# Editing a nanobody against proteasome assembly chaperone 2

Target, proteasome assembly chaperone 2 from Mortierellaceae (possibly one domain): MMIKEPIDAESGTLPAFESTLVVAFPDVLMAGPKILLSSAHATSQGTSIPAWSHFCTTPVPTNKRSTASATTTAPSASSNRKKRAEENAIRYSAVPAGGIGLLTITIAPPTNEQSSYLCEAIVHQARVSGTKRIVLVAASNFSSKVQDTHIVQLHQEGLLGLAALPKNVSLGDHVLSTFLTLLTYIDIPTTALVHPAKKGTNLRETRTIIESLTRALGMAIGGPASAEFSSDKAFNYNTSTSEEEASVESMMYL

Starting nanobody: QVQLVESGGGLVQAGGSLRLSCAASGFTPDFFYARWYRQAPGKEREWVAAILLLLGFTYYADSVKGRFTISRDNAKNTVYLQMNSLKPEDTAVYYCNVVSRNAGGRFGDYWGQGTQVTVSA

Modelled complex:
């Protein structure tokens, strides 16, 4: 299926990106999102992008727990948490001193089609913003004998002392996999930093994974901007998507 | 199996116009990206234009910006390159490239055989 026409409207577009764009999608441990959202600039100056939240939501008005409750006029607490989480599903923070933008998606688009639309929107915004490189960070669902961060380089070279992701390994994270594959065909230098992870990883292993990813991210970014990321802050950052029944307020990290 | 067939090439005088087509058959669901490339004799293949097929965003090489328009027809599974104000330096074989997800969810890219465009002075 092909789209008829380009969308020329600027309404609902992503903000202008910096020269380096760091992107994190929901992953098995929410490690990428925690690393980005716990940064000083994301904590103090980040903004939600509500216009793009529809790529991360079901199009149908939904899930009225009210059919199970006595009243249909007041949304349930579960419905309000879902609405607030969806409104904050996409966040952007600029770190101008380093020319770095942090784009965090905390709710996976529910369909492959919506994932593809979101990925196209990010690629488009990167191109019109003049973004020179993209960096991805994730605790990704894949198997490897190497329990450390792996690197993928697109349109550039260098392993930064990391294991290369084997060519035939599939990442189980649908949005990340879609985005990385599209970037194979887009002429923007890209570095993906992925650590093998699975559901049920204990807290000690999770801390080790976040430490490895944060170190790798610092190496990929380089310079003073690498100090923006702290594994201790990332590990202690609480996201609502990793604890679906937890309070949405924990994403704000007080 | 995806097959791409380019058409619409030919001989045209400088200042003229041509419309290239790239018709896709055997396609399954997710088209992401279509591109036009060209290759003049003795030169490397160069990128001309691209379209992100779901949202329809378009991109152009500086040498063709303002003169060429990439577009698509959803009903015909076809990508077009409208070439206006043609110059002798636009003479090349033009190739269509399409990136799509197959039925198994894996991405691949596909190339047409090319169509000759010749612009006479």
């Amino acid at each position: 299926m092909m789209i008829k026409e380009p969308i020329d409207a600027e309404s609902g577009t992503l903000p202008a990106f910096e020269s380096t764009l760091v992107v994190a999608f929901p992953d098995v441990l929410m490690a990428g999102p925690k690393i980005l959202l716990s940064s000083a600039h994301a904590t103090s100056q980040g903004t939600s992008i509500p216009a793009w939240s529809h790529f991360c939501t079901t199009p149908v008005p939904t899930n009225k727990r009210s059919t199970a409750s006595a009243t249909t006029t007041a949304p349930s607490a579960s419905s309000n948490r879902k609405k607030r989480a969806e409104e904050n599903a996409i966040r952007y923070s600029a770190v101008p001193a380093g020319g770095i933008g942090l784009l965090t998606i905390t709710i996976a688009p529910p369909t492959n089609e919506q994932s593809s639309y979101l990925c196209e929107a990010i690629v488009h915004q990167a191109r019109v913003s003049g973004t020179k490189r993209i960096v991805l960070v994730a605790a990704s669902n894949f198997s490897s004998k190497v329990q450390d961060t792996h690197i993928v380089q697109l349109h550039q070279e260098g392993l930064l002392g990391l294991a290369a992701l084997p060519k035939n390994v599939s990442l189980g994270d649908h949005v990340l996999s879609t985005f990385l594959t599209l970037l194979t065909y887009i002429d923007i230098p890209t570095t993906a930093l992925v650590h093998p992870a699975k559901k049920g990883t204990n807290l000690r292993e999770t801390r080790t994974i976040i430490e490895s990813l944060t170190r790798a991210l610092g190496m990929a970014i380089g310079g003073p901007a690498s100090a923006e990321f702290s594994s201790d802050k990332a590990f202690n950052y609480n996201t609502s998507t990793s604890e679906e029944e937890a309070s949405v307020e924990s994403m704000m990290y007080l | 199996q995806v097959q791409l067939v380019e058409s619409g090439g030919g001989l045209v005088q400088a200042g003229g116009s041509l419309r290239l087509s790239c018709a896709a058959s055997g396609f399954t669901p997710d088209f992401f990206y279509a591109r036009w490339y060209r290759q003049a004799p003795g030169k490397e293949r160069e990128w001309v234009a691209a379209i992100l097929l779901l949202l329809g965003f378009t991109y152009y090489a500086d040498s063709v910006k303002g003169r060429f328009t990439i577009s698509r027809d959803n009903a015909k599974n076809t990508v077009y390159l409208q070439m206006n104000s043609l110059k002798p330096e636009d003479t090349a074989v033009y190739y269509c490239n399409v990136v799509s997800r197959n039925a198994g969810g894996r991405f691949g890219d596909y190339w047409g055989q090319g169509t000759q465009v010749t612009v006479s002075a």

The site includes target helices spanning Asn112 to Arg127 and His174 to Tyr185, plus nearby loops. Numbering is sequential along each chain, not an antibody scheme. All structures and binding outcomes are computational predictions, and none has been measured.

Each mutant is built from, and compared with, the best nanobody so far: the reference.

## Mutant 1

Problem: Histidine goes in place of Phe32 and Leu54, tryptophan in place of Phe57, and glutamine in place of Phe107. Respectively, the originals contact target Ser116/Thr178/Leu182, Ser116/Tyr117/Glu120, His124 and Thr178/Thr181. What happens?

Solution: The mutant comes out far behind in the prediction, with no reliable pose. No single edit can be blamed.

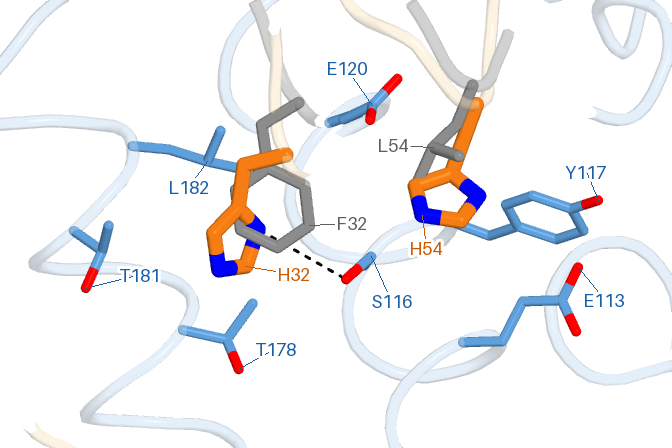
Histidines at binder 32 and 54 near target Ser116, Glu120 and Leu182, with old side chains gray, new ones orange and target residues blue. Dashes in these pictures mark polar contacts in a single prediction; the discussion ignores those that don't recur across predictions.

## Mutant 2

Problem: CDR2's Leu55 packs against target Ile7, Tyr117, Glu120 and Ala121, while CDR3's Gly108 grazes Tyr185. What about valine in place of Leu55 and threonine in place of Gly108?

Solution: The prediction puts this far behind and cannot place it confidently. Valine may lack reach, or threonine may restrict the loop.

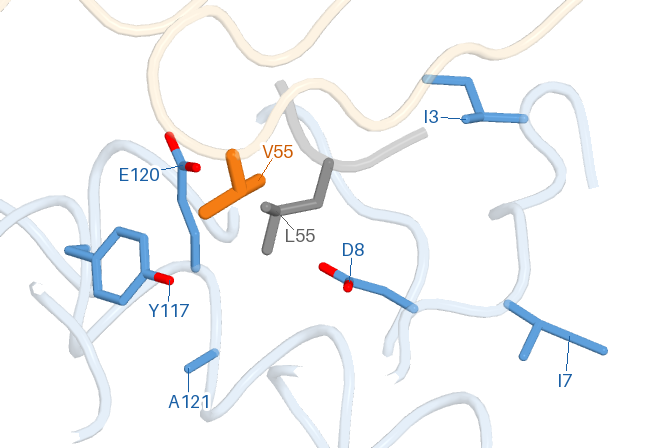
Valine in place of Leu55, near target Ile7, Tyr117 and Ala121.

## Mutant 3

Problem: Binder Asp30 brushes target Ser116, and Gly56 brushes Glu120. How does glutamate in place of both fare?

Solution: Far behind in the prediction, without a dependable pose. Added negative charge near target Glu120 is one possible cause.

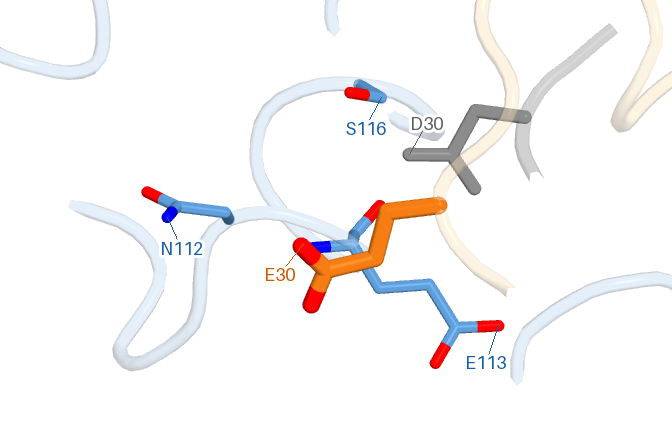
Glutamate in place of Asp30, near target Asn112, Glu113 and Ser116.

## Mutant 4

Problem: Binder Tyr33 rests on target Tyr185 and Ile186, and Phe107 on Thr178 and Thr181. What follows from glutamine in place of Tyr33 and leucine in place of Phe107?

Solution: Placement becomes uncertain, and the mutant falls far behind in the prediction. Lost aromatic packing may contribute.

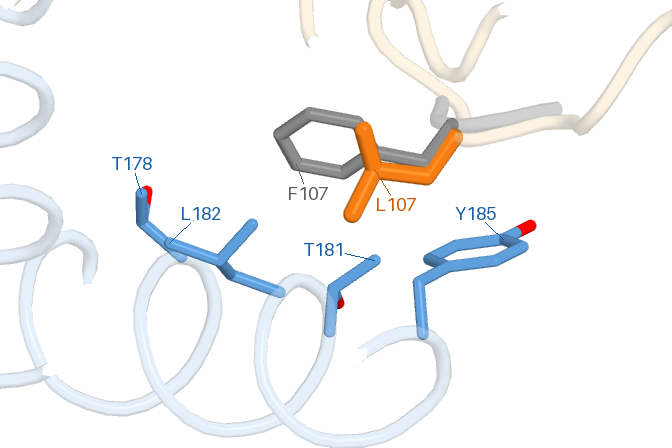
Leucine in place of Phe107, overlaid on the reference pose near target Thr178 and Thr181.

## Mutant 5

Problem: CDR2's Leu52 packs against target Glu120 and His124; CDR3's Gly104 has no consistent partner. What about phenylalanine in place of Leu52 and serine in place of Gly104?

Solution: This comes out ahead in the prediction and becomes the reference. Phe52 contacts target Glu120, Val123, Leu182 and Ile186, while Ser104 stays unengaged and binder Tyr59 stops packing on target His124. The ring plausibly fills a hydrophobic patch, though neither edit is tested alone.

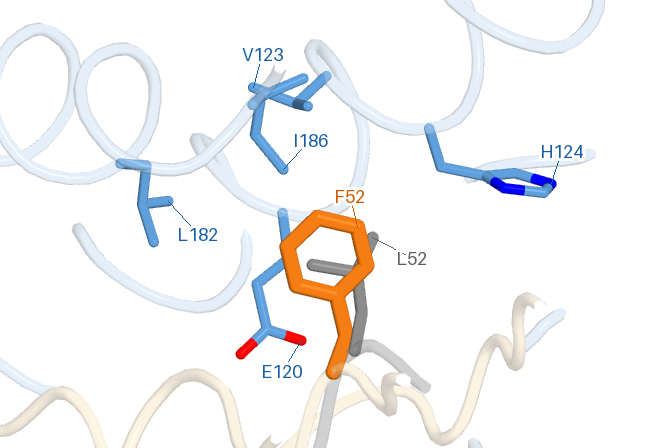
Phenylalanine in place of Leu52, near target Val123, Leu182 and Ile186.

## Mutant 6

Problem: Binder Phe57 leans on target His124, and Asn102 makes no lasting contact. How do glutamate in place of Phe57 and threonine in place of Asn102 fare?

Solution: The pair lands far behind in the prediction. With no trustworthy pose, the cause stays unclear.

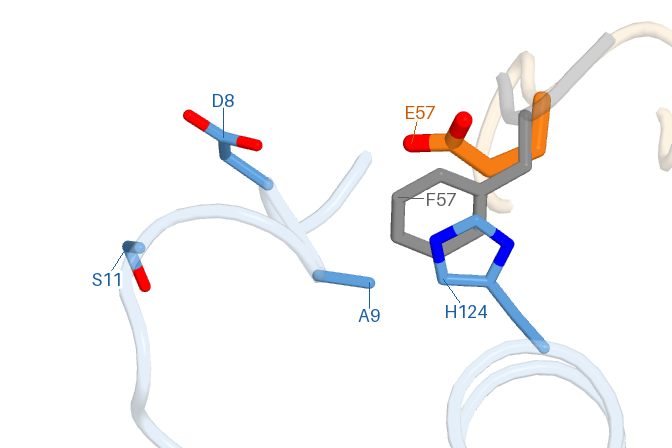
Glutamate in place of Phe57, near target Asp8 and His124.

## Mutant 7

Problem: CDR1's Asp30 now skims target Asn112. What does tryptophan in place of Asp30 do?

Solution: It comes out behind in the prediction. The pose shifts and Trp30 finds no stable partner, so its bulk apparently adds no useful packing.

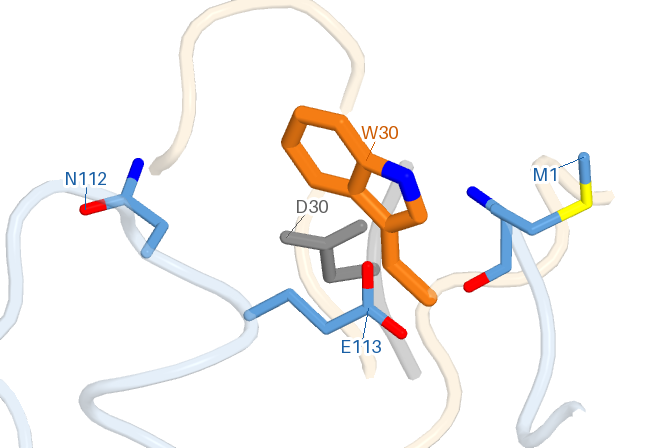
Tryptophan in place of Asp30, near target Asn112 and Glu113.

## Mutant 8

Problem: Binder Phe57 packs against target His124. What about leucine in place of Phe57?

Solution: This edit alone drops the mutant far behind in the prediction and leaves its pose unresolved. In this reference, hydrophobicity alone seems not to substitute for the ring.

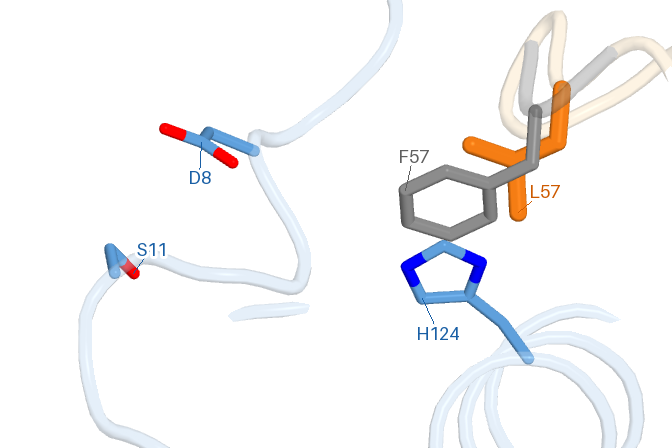
Leucine in place of Phe57, near target Ser11 and His124.

## Mutant 9

Problem: Threonine goes in place of Phe32 and Leu54, glutamate in place of Phe57, and glycine in place of Phe107. Respectively, the originals contact target Ser116/Thr178/Leu182, Ser116/Tyr117/Glu120, His124 and Thr178/Thr181. What happens?

Solution: The mutant comes out far ahead in the prediction, and all four edits enter the reference. In a shifted pose, Thr32 touches target Leu182, Thr54 adds a side-chain hydrogen bond to Glu120, Glu57 packs on His124, and Gly107 grazes Thr181. Binder Leu55, Arg101 and Asp109 gain contacts too.

Smaller side chains may allow better seating, but the credit is shared. Glu57 also appears in mutant 6, so context seems to matter.

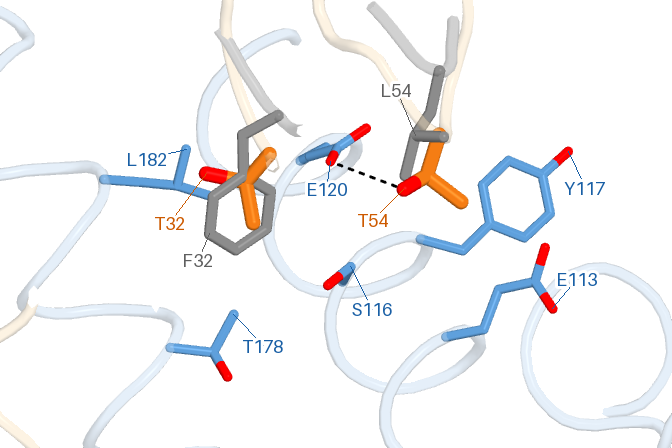
Threonines at binder 32 and 54, near target Ser116, Glu120 and Leu182.

## Mutant 10

Problem: Tyrosine goes in place of Phe52, valine in place of Thr54, and glutamine in place of Glu57 and Tyr59. Phe52 covers the target's hydrophobic patch, Thr54 hydrogen-bonds to Glu120, and the other two contact His124. What results?

Solution: The prediction leaves this far behind, with no credible pose. Valine cannot make threonine's side-chain hydrogen bond, but any edit could contribute.

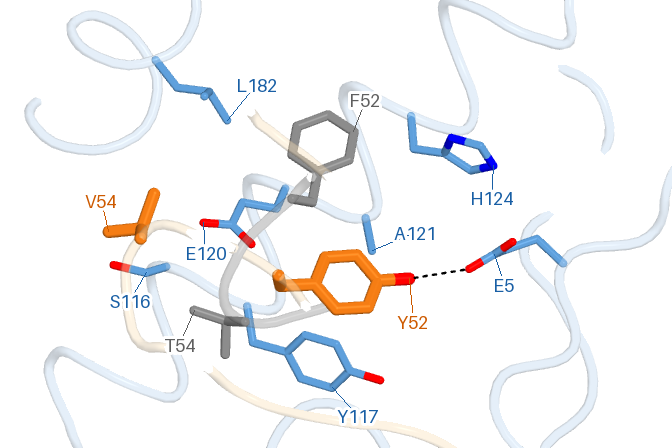
Tyrosine at binder 52 and valine at 54, near target Glu120, His124 and Leu182.

## Mutant 11

Problem: Arginine goes in place of Thr32, leucine in place of Glu57 and Val99, and asparagine in place of Arg101. Respectively, the originals contact target Leu182, His124, Tyr185 and Asn112/Ser116/Thr178. How does this fare?

Solution: It finishes far behind in the prediction and cannot be positioned reliably. Crowding at 32 or lost reach at 101 might be responsible.

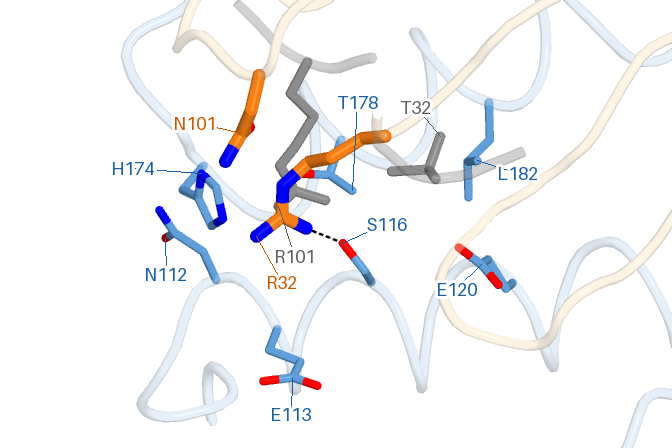
Arginine at binder 32 and asparagine at 101, near target Ser116, Thr178 and Leu182.

## Mutant 12

Problem: CDR3's Asn102 has no regular target partner. What does threonine in place of Asn102 do?

Solution: It comes out ahead in the prediction and is carried forward. The pose shifts, and Thr102's backbone hydrogen-bonds to target Thr181. Binder Arg101 bonds to target Ser177, while binder Ala103 packs on target Ser170 and pairs backbones with Leu171. Threonine's branched side chain may favor a loop shape that fits here, a benefit not evident in mutant 6.

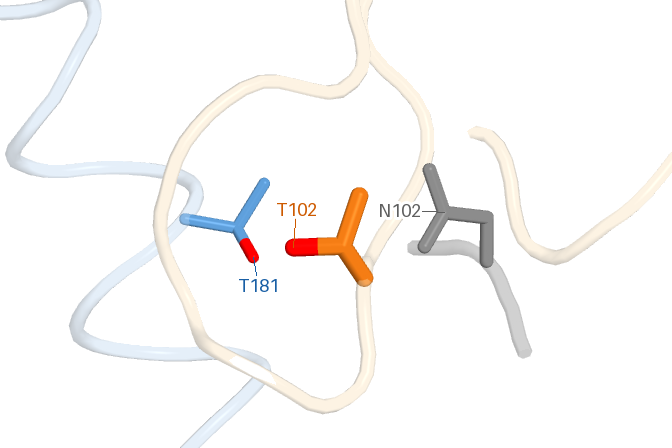
Threonine in place of Asn102, near target Thr181.

## Mutant 13

Problem: Binder Phe52 contacts target Glu120, Val123, His124, Leu182 and Ile186; Arg101 hydrogen-bonds to His174 and Ser177. What about tyrosine in place of Phe52 and serine in place of Arg101?

Solution: The prediction places this far behind. Tyr52 keeps the same partners, but Ser101 only packs on target Thr178, and binder Thr102 and Ala103 lose their backbone bonds. Serine is probably too short to replace arginine, though tyrosine may also contribute.

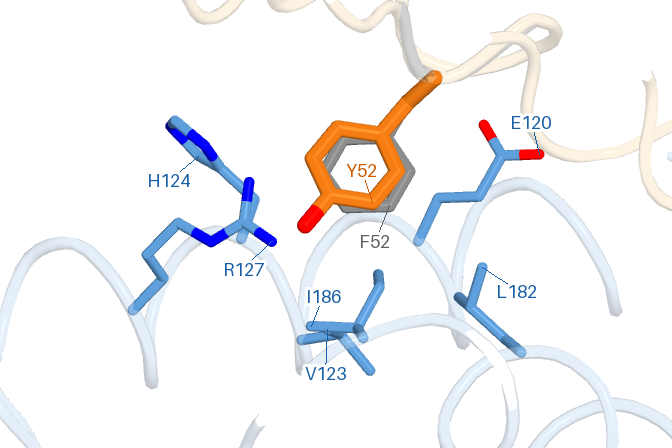
Tyrosine in place of Phe52, near target Val123, His124 and Ile186.

## Mutant 14

Problem: Serine goes in place of Thr102 and Arg106, threonine in place of Gly108, and glutamine in place of Asp109. Thr102 hydrogen-bonds to target Thr181, Arg106 to the Pro166 and Lys167 backbones, and the other two to Tyr185. What follows?

Solution: The mutant comes out behind in the prediction. In the shifted pose, both serines barely reach the target, and Thr108 and Gln109 disengage. New contacts from binder Thr32, Tyr33 and Ala50 apparently cannot offset the lost hydrogen bonds.

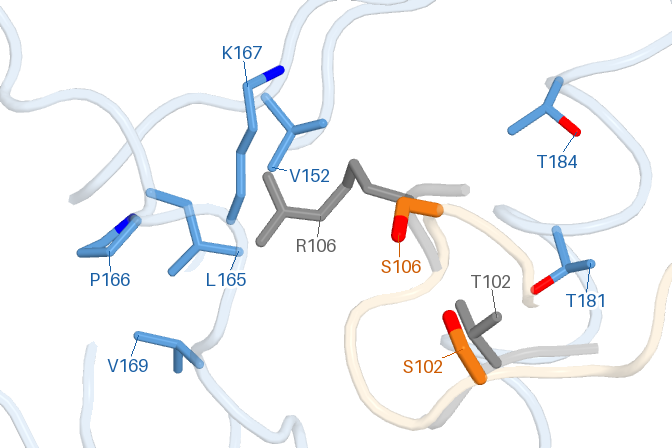
Serines at binder 102 and 106, near target Pro166, Lys167 and Thr181.

## Mutant 15

Problem: Binder Phe52 lies against target Glu120, Val123, His124, Leu182 and Ile186. What does tyrosine in place of Phe52 do alone?

Solution: It falls far behind in the prediction. Tyr52 loses target Leu182, binder Ala103 leaves target Ser170, and binder Gly105 loses its bonds to target Thr181 and Thr184. The hydroxyl probably suits this hydrophobic patch poorly, which may also help explain mutants 10 and 13.

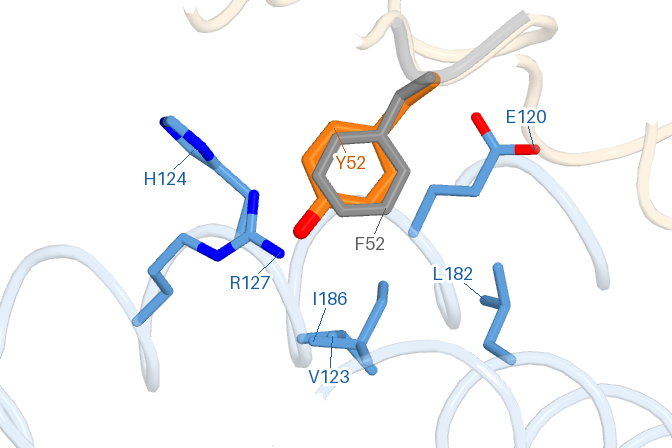
Tyrosine in place of Phe52, near target Val123, Leu182 and Ile186.

## Mutant 16

Problem: Aspartate goes in place of Phe52, alanine in place of Ser100, arginine in place of Gly105, and serine in place of Gly107. Phe52 fills the hydrophobic patch, Gly105 hydrogen-bonds to target Thr181 and Thr184, and the others graze Thr181. What happens?

Solution: No convincing pose emerges, and the mutant ends far behind in the prediction. Burying a charge or crowding CDR3 could each explain it.

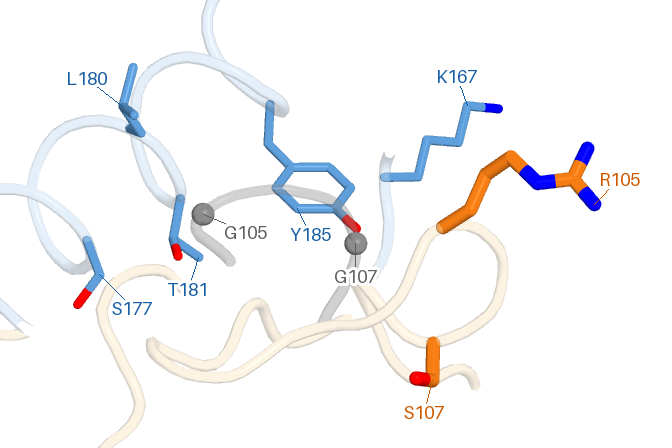
Arginine at binder 105 and serine at 107, overlaid on the reference pose near target Thr181 and Tyr185.

## What this target wants

Mutant 12 is the best overall, far ahead of the start in the prediction, with a confidently modelled interface: QVQLVESGGGLVQAGGSLRLSCAASGFTPDFTYARWYRQAPGKEREWVAAIFLTLGETYYADSVKGRFTISRDNAKNTVYLQMNSLKPEDTAVYYCNVVSRTASGRGGDYWGQGTQVTVSA

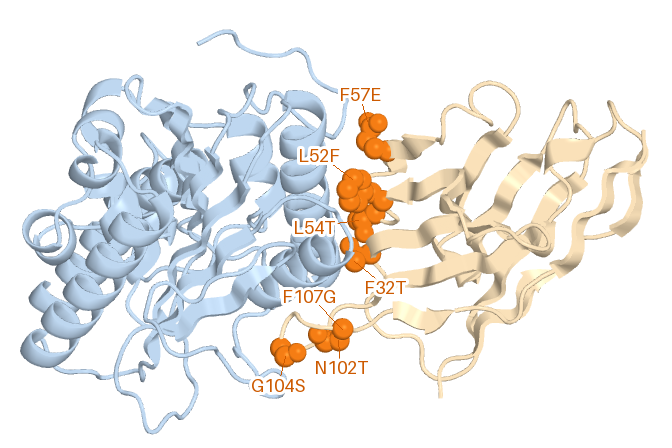
The final complex, with target pale blue, binder pale orange and side chains differing from the start as orange spheres.

The predictions favor phenylalanine at binder 52, against target Val123, Leu182 and Ile186. Around it, the favored design has small, polar threonines at 32 and 54 bonding to target Glu120, hydrophobic Leu55 against target Tyr117, and Glu57 and Tyr59 at target His124. Binder Tyr33 packs on target Leu182 and Ile186, while binder Arg35, Val99 and Asp109 engage target Tyr185.

In CDR3, the predictions favor threonine at 102, long arginines at 101 and 106 reaching target His174/Ser177 and Pro166/Lys167, and glycines at 105, 107 and 108 beside the target's helix. Evidence for those arginines and glycines comes from combined edits.

The predictions disfavor tyrosine at 52, tryptophan at 30, and combinations that strip CDR3 of its hydrogen bonds. Glu57 and Thr102 show that edits disfavored in one setting can belong to the favored design in another.